# Nanobody design against a Lactococcus DUF5659 domain-containing protein

Target sequence: MENLKDKMYFCYSNKQKDFLNQKGIASLFSARHAKTNKLFYVFYQSEELGQALTEFTEKKAEFFKNN

Starting nanobody (the binder, numbered sequentially along its chain): QVQLVESGGGLVQAGGSLRLACIASGRTSSILIMAWFRQAPGKEREFVAAILWSGGNTYYGESVKGRFTISRDNAKNTVYLQMNRLKPEDTAVYFCAAITPDEDSGYPNEGYVFWGQGTQVTVSS

Co-folded model of the target and the binder:
Amino acid sequence: MENLKDKMYFCYSNKQKDFLNQKGIASLFSARHAKTNKLFYVFYQSEELGQALTEFTEKKAEFFKNN
Amino acid sequence: QVQLVESGGGLVQAGGSLRLACIASGRTSSILIMAWFRQAPGKEREFVAAILWSGGNTYYGESVKGRFTISRDNAKNTVYLQMNRLKPEDTAVYFCAAITPDEDSGYPNEGYVFWGQGTQVTVSS
């Protein structure tokens, strides 16, 4: 198993960040890219984060199927 | 691919100050963010401060905001953490971190972190 604490996840979506927060997964900090001023949120990679990201993608896909 | 060497830790009385330094070497042109984290025994590693390598914007954890200042010297590839009004709760091993993107193109969703060896800061009452 790779050491996930040597990896970071960069989140550029406020909706995804809010979903992660609701799952109890907080970003370490947020920043703006100096060149483009794009807001992003930095998270530790983790198995928990990976599972939450998969769930986010599945719920988004299911929502569009039913609406 | 990035090596980090911390210095400046030690024993200090509550209310005192310390200045940590972290010298980066290797592929320093790939660094997006330099940061300080800390870890007390039995606790998870806590974000302390970060500085964008380009542009120099700074970010702080809530528990240190107003007391700690991160800065960098571009010519020396060095980042500093000025720690003022130290409290016993600040006692920890402080780690320098370099955060690099996983690839050179666009805005990747992943990055690597390279850690220094850590330097002990002990604040006595």

All structures and effects described here were predicted by computer, and none was measured.

Mutant 1. G55F/Y112F changed a CDR2 glycine that grazed the target's A34 and a CDR3 tyrosine that lay against the target's K7. The pair was predicted to diminish binding and was dropped. No reliable placement emerged. A bulky ring replacing glycine may have strained CDR2, but the two edits could not be separated.

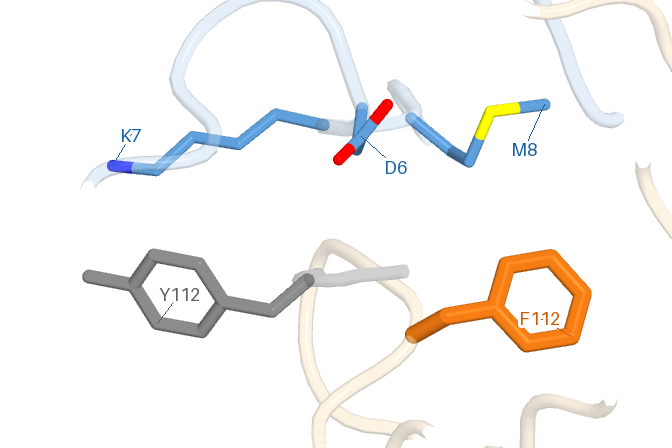
Y112F beside target D6, K7 and M8, with the old side chain gray, the new one orange and target residues blue. In every panel, a dashed line is a polar contact in that particular model; the text follows the consensus of the predictions, so the two can differ.

Mutant 2. Y107F removed the hydroxyl from a CDR3 ring resting on the target's Y12, H33 and T36. Predicted binding was essentially unchanged, so the baseline stayed. The phenylalanine still met target Y12 and T36 and traded H33 for K38, suggesting that the hydroxyl added little.

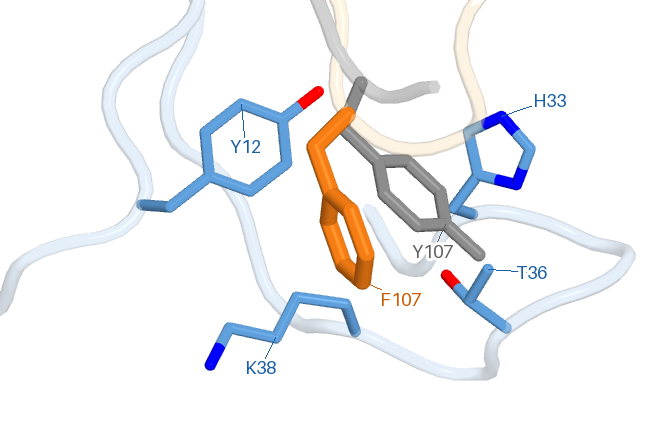
Y107F with target Y12, H33, T36 and K38.

Mutant 3. L32Y/L52E/T100P/Y107D spanned all three CDRs. Binder L32 had touched target F10, L52 had skimmed target A31, R32 and A34, T100 had no regular partner, and Y107 had met target Y12, H33 and T36. The mutant underperformed in silico and was discarded. Its position on the target was uncertain, leaving no contacts to explain the loss.

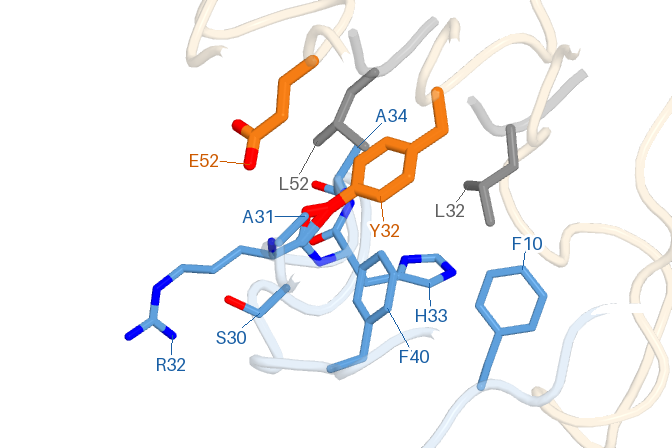
L32Y/L52E near target F10, F40 and the stretch from S30 to A34.

Mutant 4. L32P replaced the CDR1 leucine that leaned on target F10. The modelled interaction held about level, and the edit was not kept. Proline had no lasting contact, while the binder gained contacts with target L4 and K5 and lost some with M8, Y12 and Q45. The leucine's contact appeared dispensable.

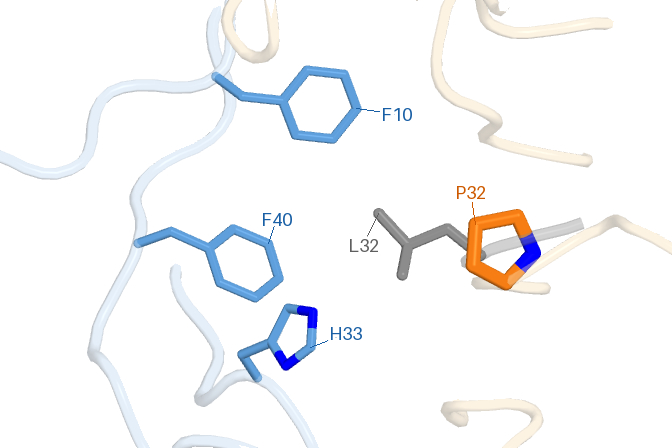
L32P with target F10, H33 and F40.

Mutant 5. Y107D/P108E/E110T/Y112K rewrote much of CDR3. Y107 had rested on target Y12, H33 and T36, the P108 backbone had hydrogen-bonded to target Y12, E110 had bonded to target Q45, and Y112 had lain along target K7. This was a better predicted binder and became the baseline. The new residues touched the target lightly at most, but the binder's unedited D102 formed a salt bridge with target K7. The loop may have settled differently, though no single edit could be credited.

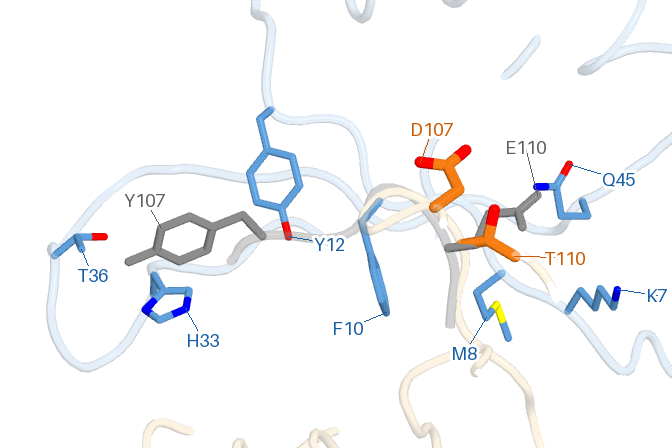
E110T/Y107D among target K7, M8, F10, Y12, H33, T36 and Q45.

Mutant 6. I33L/V113P altered a CDR1 isoleucine touching target F29 and a CDR3 valine that paired backbones with target D6 and nestled against D6, K7 and M8. Predicted binding was far weaker, and the baseline stood. No dependable complex was obtained. Proline lacks a backbone NH and fits strands poorly, making V113P the likelier cause.

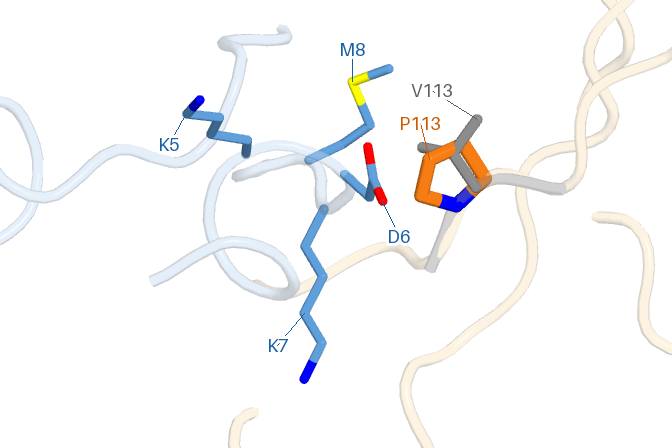
V113P beside target K5, D6, K7 and M8.

Mutant 7. G55Y/V113H put rings in place of the binder glycine near target A34 and the valine paired with target D6. The mutant underperformed badly in silico and was set aside, with no trustworthy binding geometry. Histidine may have suited the spot beside target M8 poorly, or position 55 may again have resisted a large residue.

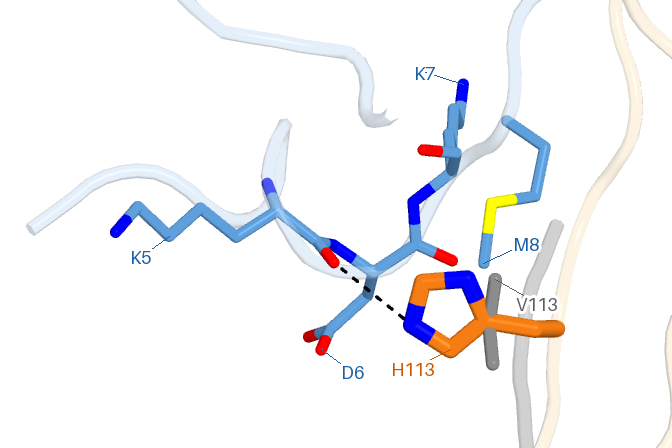
V113H beside target K5, D6, K7 and M8.

Mutant 8. N109M/K112L made two CDR3 positions hydrophobic. N109 had touched target Y9 and hydrogen-bonded to the target F10 backbone through both its main chain and its side chain, while K112 had brushed target D6 and K7. The modelled interaction got weaker, so neither edit was kept. The complex could not be placed with confidence, but methionine's inability to replace the asparagine's side-chain bond was a plausible cause.

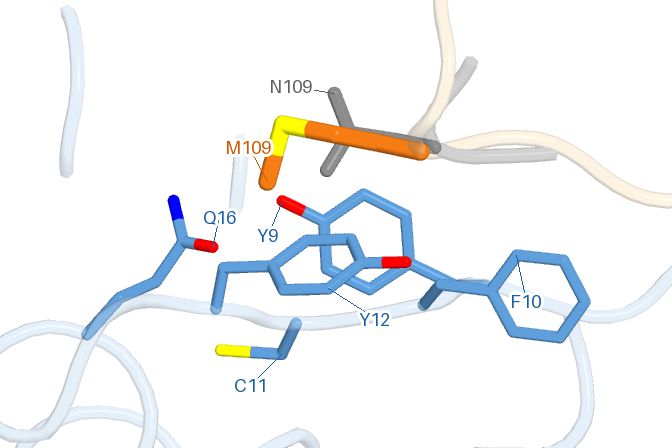
N109M with target Y9, F10, C11, Y12 and Q16.

Mutant 9. L52N/E108P changed a CDR2 leucine that skimmed target A31 and R32, and restored the CDR3 proline where glutamate had grazed target F10 and Y12. The pair was predicted to boost binding and was carried forward. N52 hydrogen-bonded to the backbone of target R32, while P108 made only light contact. Binder F37 and I99 gained contact with target F29, although contacts with target S30 and M8 were lost. A small polar group probably suited this exposed backbone better than leucine, but the proline may also have helped by stiffening CDR3.

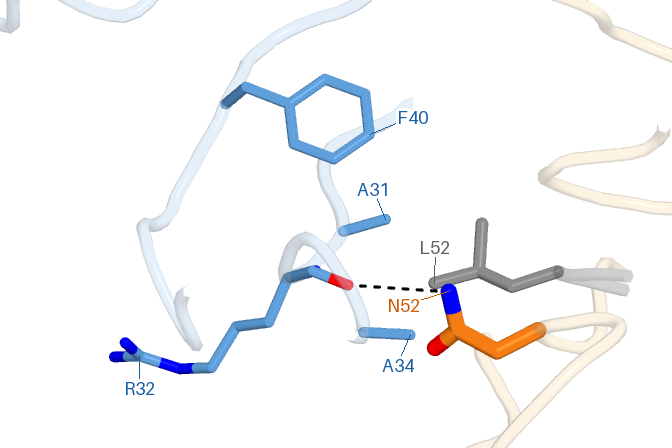
L52N with target A31, R32, A34 and F40.

Mutant 10. Y59S/N109M shortened a CDR2 tyrosine that covered target A31 and bonded to the target R32 backbone, and again replaced the asparagine at target Y9 and F10. The result was a poorer predicted binder and was dropped. S59 only brushed target F29 and S30. M109 kept the Y9 contact and the backbone pairing with F10, but lacked the side-chain bond. Losing polar links to the target's backbone at either site could have explained the decline.

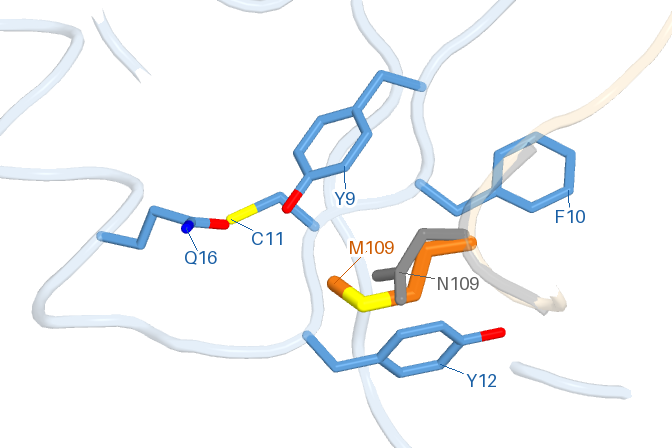
N109M alongside target Y9, F10, C11, Y12 and Q16.

Mutant 11. L32F/T110V/G111D/V113R changed the CDR1 leucine on target F10 and three CDR3 residues. T110 had grazed target M8, F10 and Q45, G111 had paired backbones with target M8, and V113 had paired with target D6 while touching M8. Predicted binding was much weaker, and the baseline was retained. No credible binding mode was found. Larger, charged residues at 111 and 113 may have disrupted the strand pairing, although neither was tested alone.

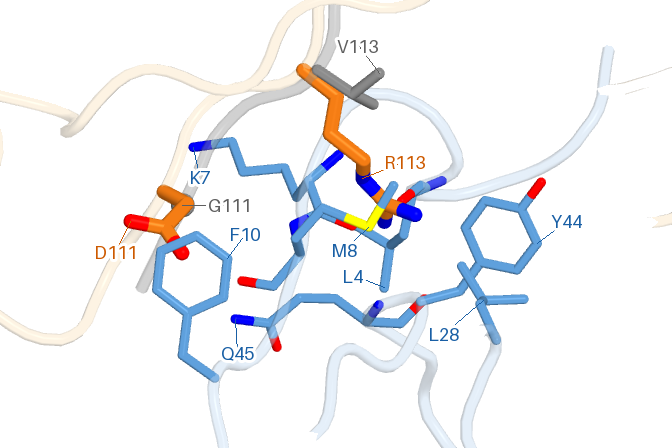
V113R/G111D, overlaid on the baseline's pose, with target L4, K7, M8, F10, L28, Y44 and Q45.

Mutant 12. I33L/D107F reshaped the CDR1 residue touching target F29 and F40 and replaced a CDR3 aspartate that had no consistent partner. It outperformed the baseline in silico and took its place. Binder L33 kept both aromatic neighbors and also reached target A31, whereas F107 found no stable contact. Binder I99, D102 and N109 gained contacts with target M8, K7 and F10, respectively, though N109 lost its side-chain bond. Leucine may have fitted the hydrophobic patch better, without necessarily accounting for the whole gain. Its presence here also pointed to V113P as the problem in mutant 6.

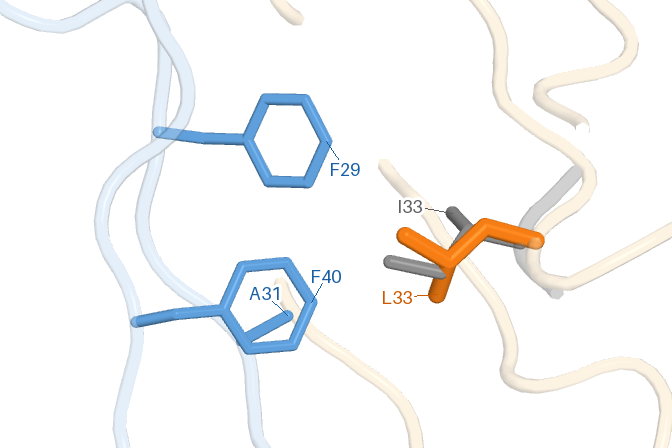
I33L with target F29, A31 and F40.

Mutant 13. T100E added a negative charge at a CDR3 position with no regular target contact. It made no appreciable difference to predicted binding and was not adopted. E100 only grazed target F10, consistent with a peripheral position. Elsewhere, binder R45 approached the like-charged target K5, and some contact with target K7 was lost.

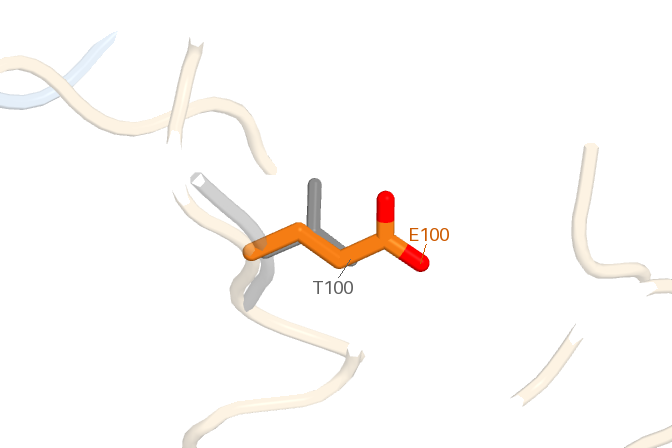
T100E, with no target residue near enough to be drawn.

Mutant 14. L33Y/T110L enlarged the CDR1 leucine seated on target F29, A31 and F40 and the CDR3 threonine that skimmed target M8, F10 and Q45. The modelled interaction got far weaker, and both edits were rejected. Y33 retained target A31 and F40 but lost F29, and binder N52 lost its bond to target R32. L110 still made only glancing contacts. Tyrosine may have been too large for the patch, displacing CDR2, though T110L could have contributed.

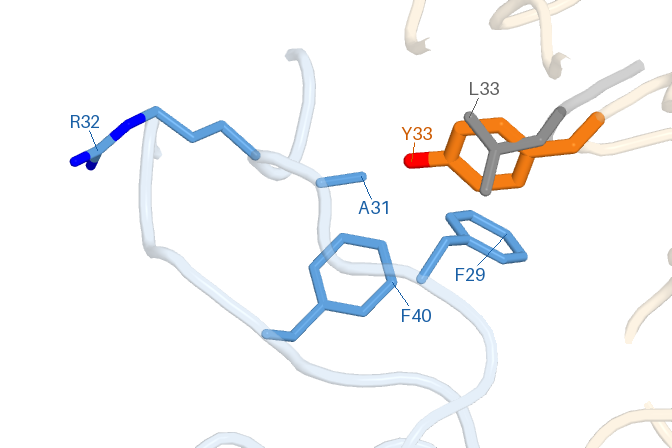
L33Y with target F29, A31, R32 and F40.

Mutant 15. L32P/Y59D/D102G/N109R changed four contacting residues. Binder L32 had touched target F10, Y59 had engaged target A31 and R32, D102 had formed the salt bridge with target K7, and N109 had lain against target Y9, F10 and Y12. The set was predicted to diminish binding and was discarded. P32 and G102 had no persistent contacts, D59 shifted to target F29 and the S30 backbone, and R109 kept only its backbone pairing with target F10. New contacts from binder N57 and F107 apparently did not compensate. Since L32P alone had been neutral earlier, the other edits were likelier causes.

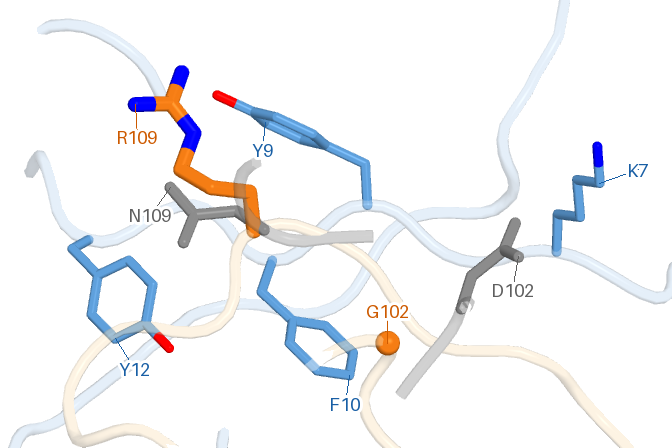
N109R/D102G with target K7, Y9, F10 and Y12.

Mutant 16. K112W replaced the CDR3 lysine lying against target K7. Predicted binding was stronger, and the mutant became the baseline. The tryptophan spread across target K5, D6 and K7. Binder L32 moved from target F10 to H33 and F40, and the binder's S105 backbone bonded to target H33, while I99 and D102 lost some contact. The broad ring probably covered the hydrocarbon parts of the target's lysines while removing a like charge from their neighborhood.

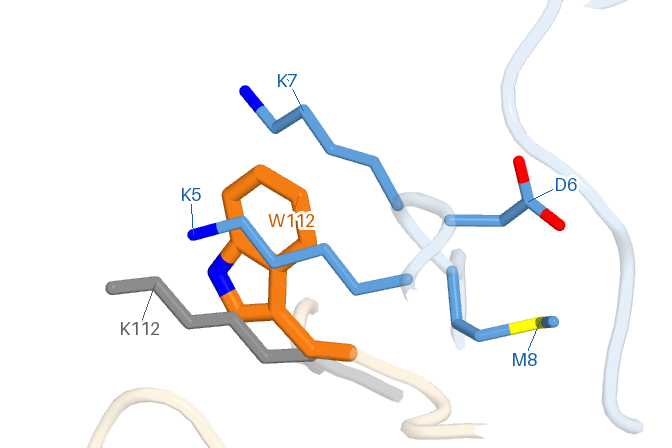
K112W with target K5, D6, K7 and M8.

Mutant 17. V113I/F114A slightly enlarged the CDR3 valine at target D6 and M8 and trimmed the phenylalanine resting on target K5. The mutant performed about as well as the baseline in silico and was not kept. I113 preserved the valine's contacts and backbone pairing, while A114 no longer reached the target. Another β-branched residue seemed acceptable at 113, and the ring at 114 seemed optional, unless the two effects cancelled.

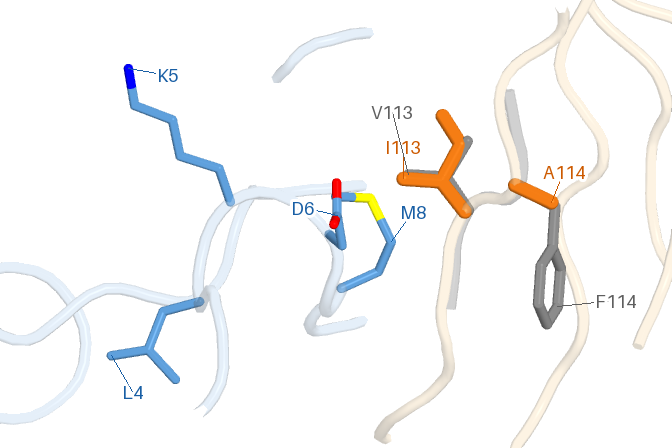
V113I/F114A with target L4, K5, D6 and M8.

The best design was mutant 16, which differed from the start by I33L/L52N/Y107F/E110T/Y112W. It was a far better predicted binder than the starting nanobody, with a confidently modelled interface.

Final sequence: QVQLVESGGGLVQAGGSLRLACIASGRTSSILLMAWFRQAPGKEREFVAAINWSGGNTYYGESVKGRFTISRDNAKNTVYLQMNRLKPEDTAVYFCAAITPDEDSGFPNTGWVFWGQGTQVTVSS

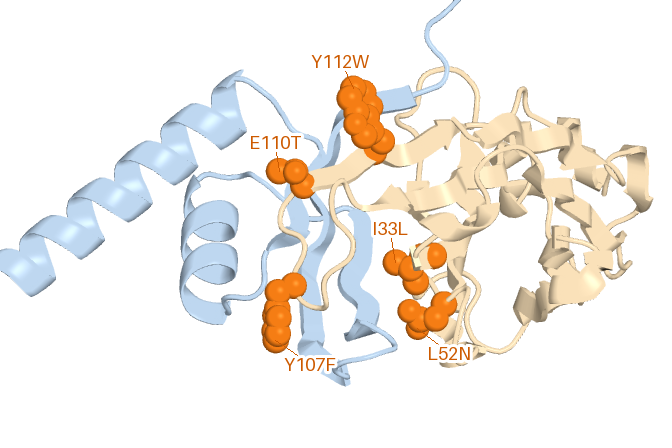
The whole final complex, with the target pale blue, the binder pale orange and side chains that differ from the start as orange spheres.

The predictions favored a binder that ran alongside the target's N-terminal strand, with binder N109, G111, V113 and W115 pairing backbones with target F10, M8, D6 and L4. Along this stretch they favored asparagine at 109, glycine at 111 and valine or isoleucine at 113. Tryptophan at 112, covering target K5 to K7, was the only edit predicted to boost binding on its own.

They also favored hydrophobic cover for target F29 and its neighbors, supplied by binder L33, F37, F47, A50 and I99, with a medium-sized aliphatic side chain at 33. Beside this patch, binder N52 and Y59 offered hydrogen bonds to the target's R32 backbone. Binder F107 and P108 lay near target Y12 in the final model, although a ring at 107 was not essential. Positions 32, 100 and 114 tolerated the P, E and A tried there in neutral mutants.

The predictions argued against proline, histidine or arginine at binder position 113, aspartate at 111, methionine or arginine at 109, tyrosine at 33, aromatic rings at 55 and shortening Y59. Each of these appeared only alongside other edits, so their individual costs remained inferences.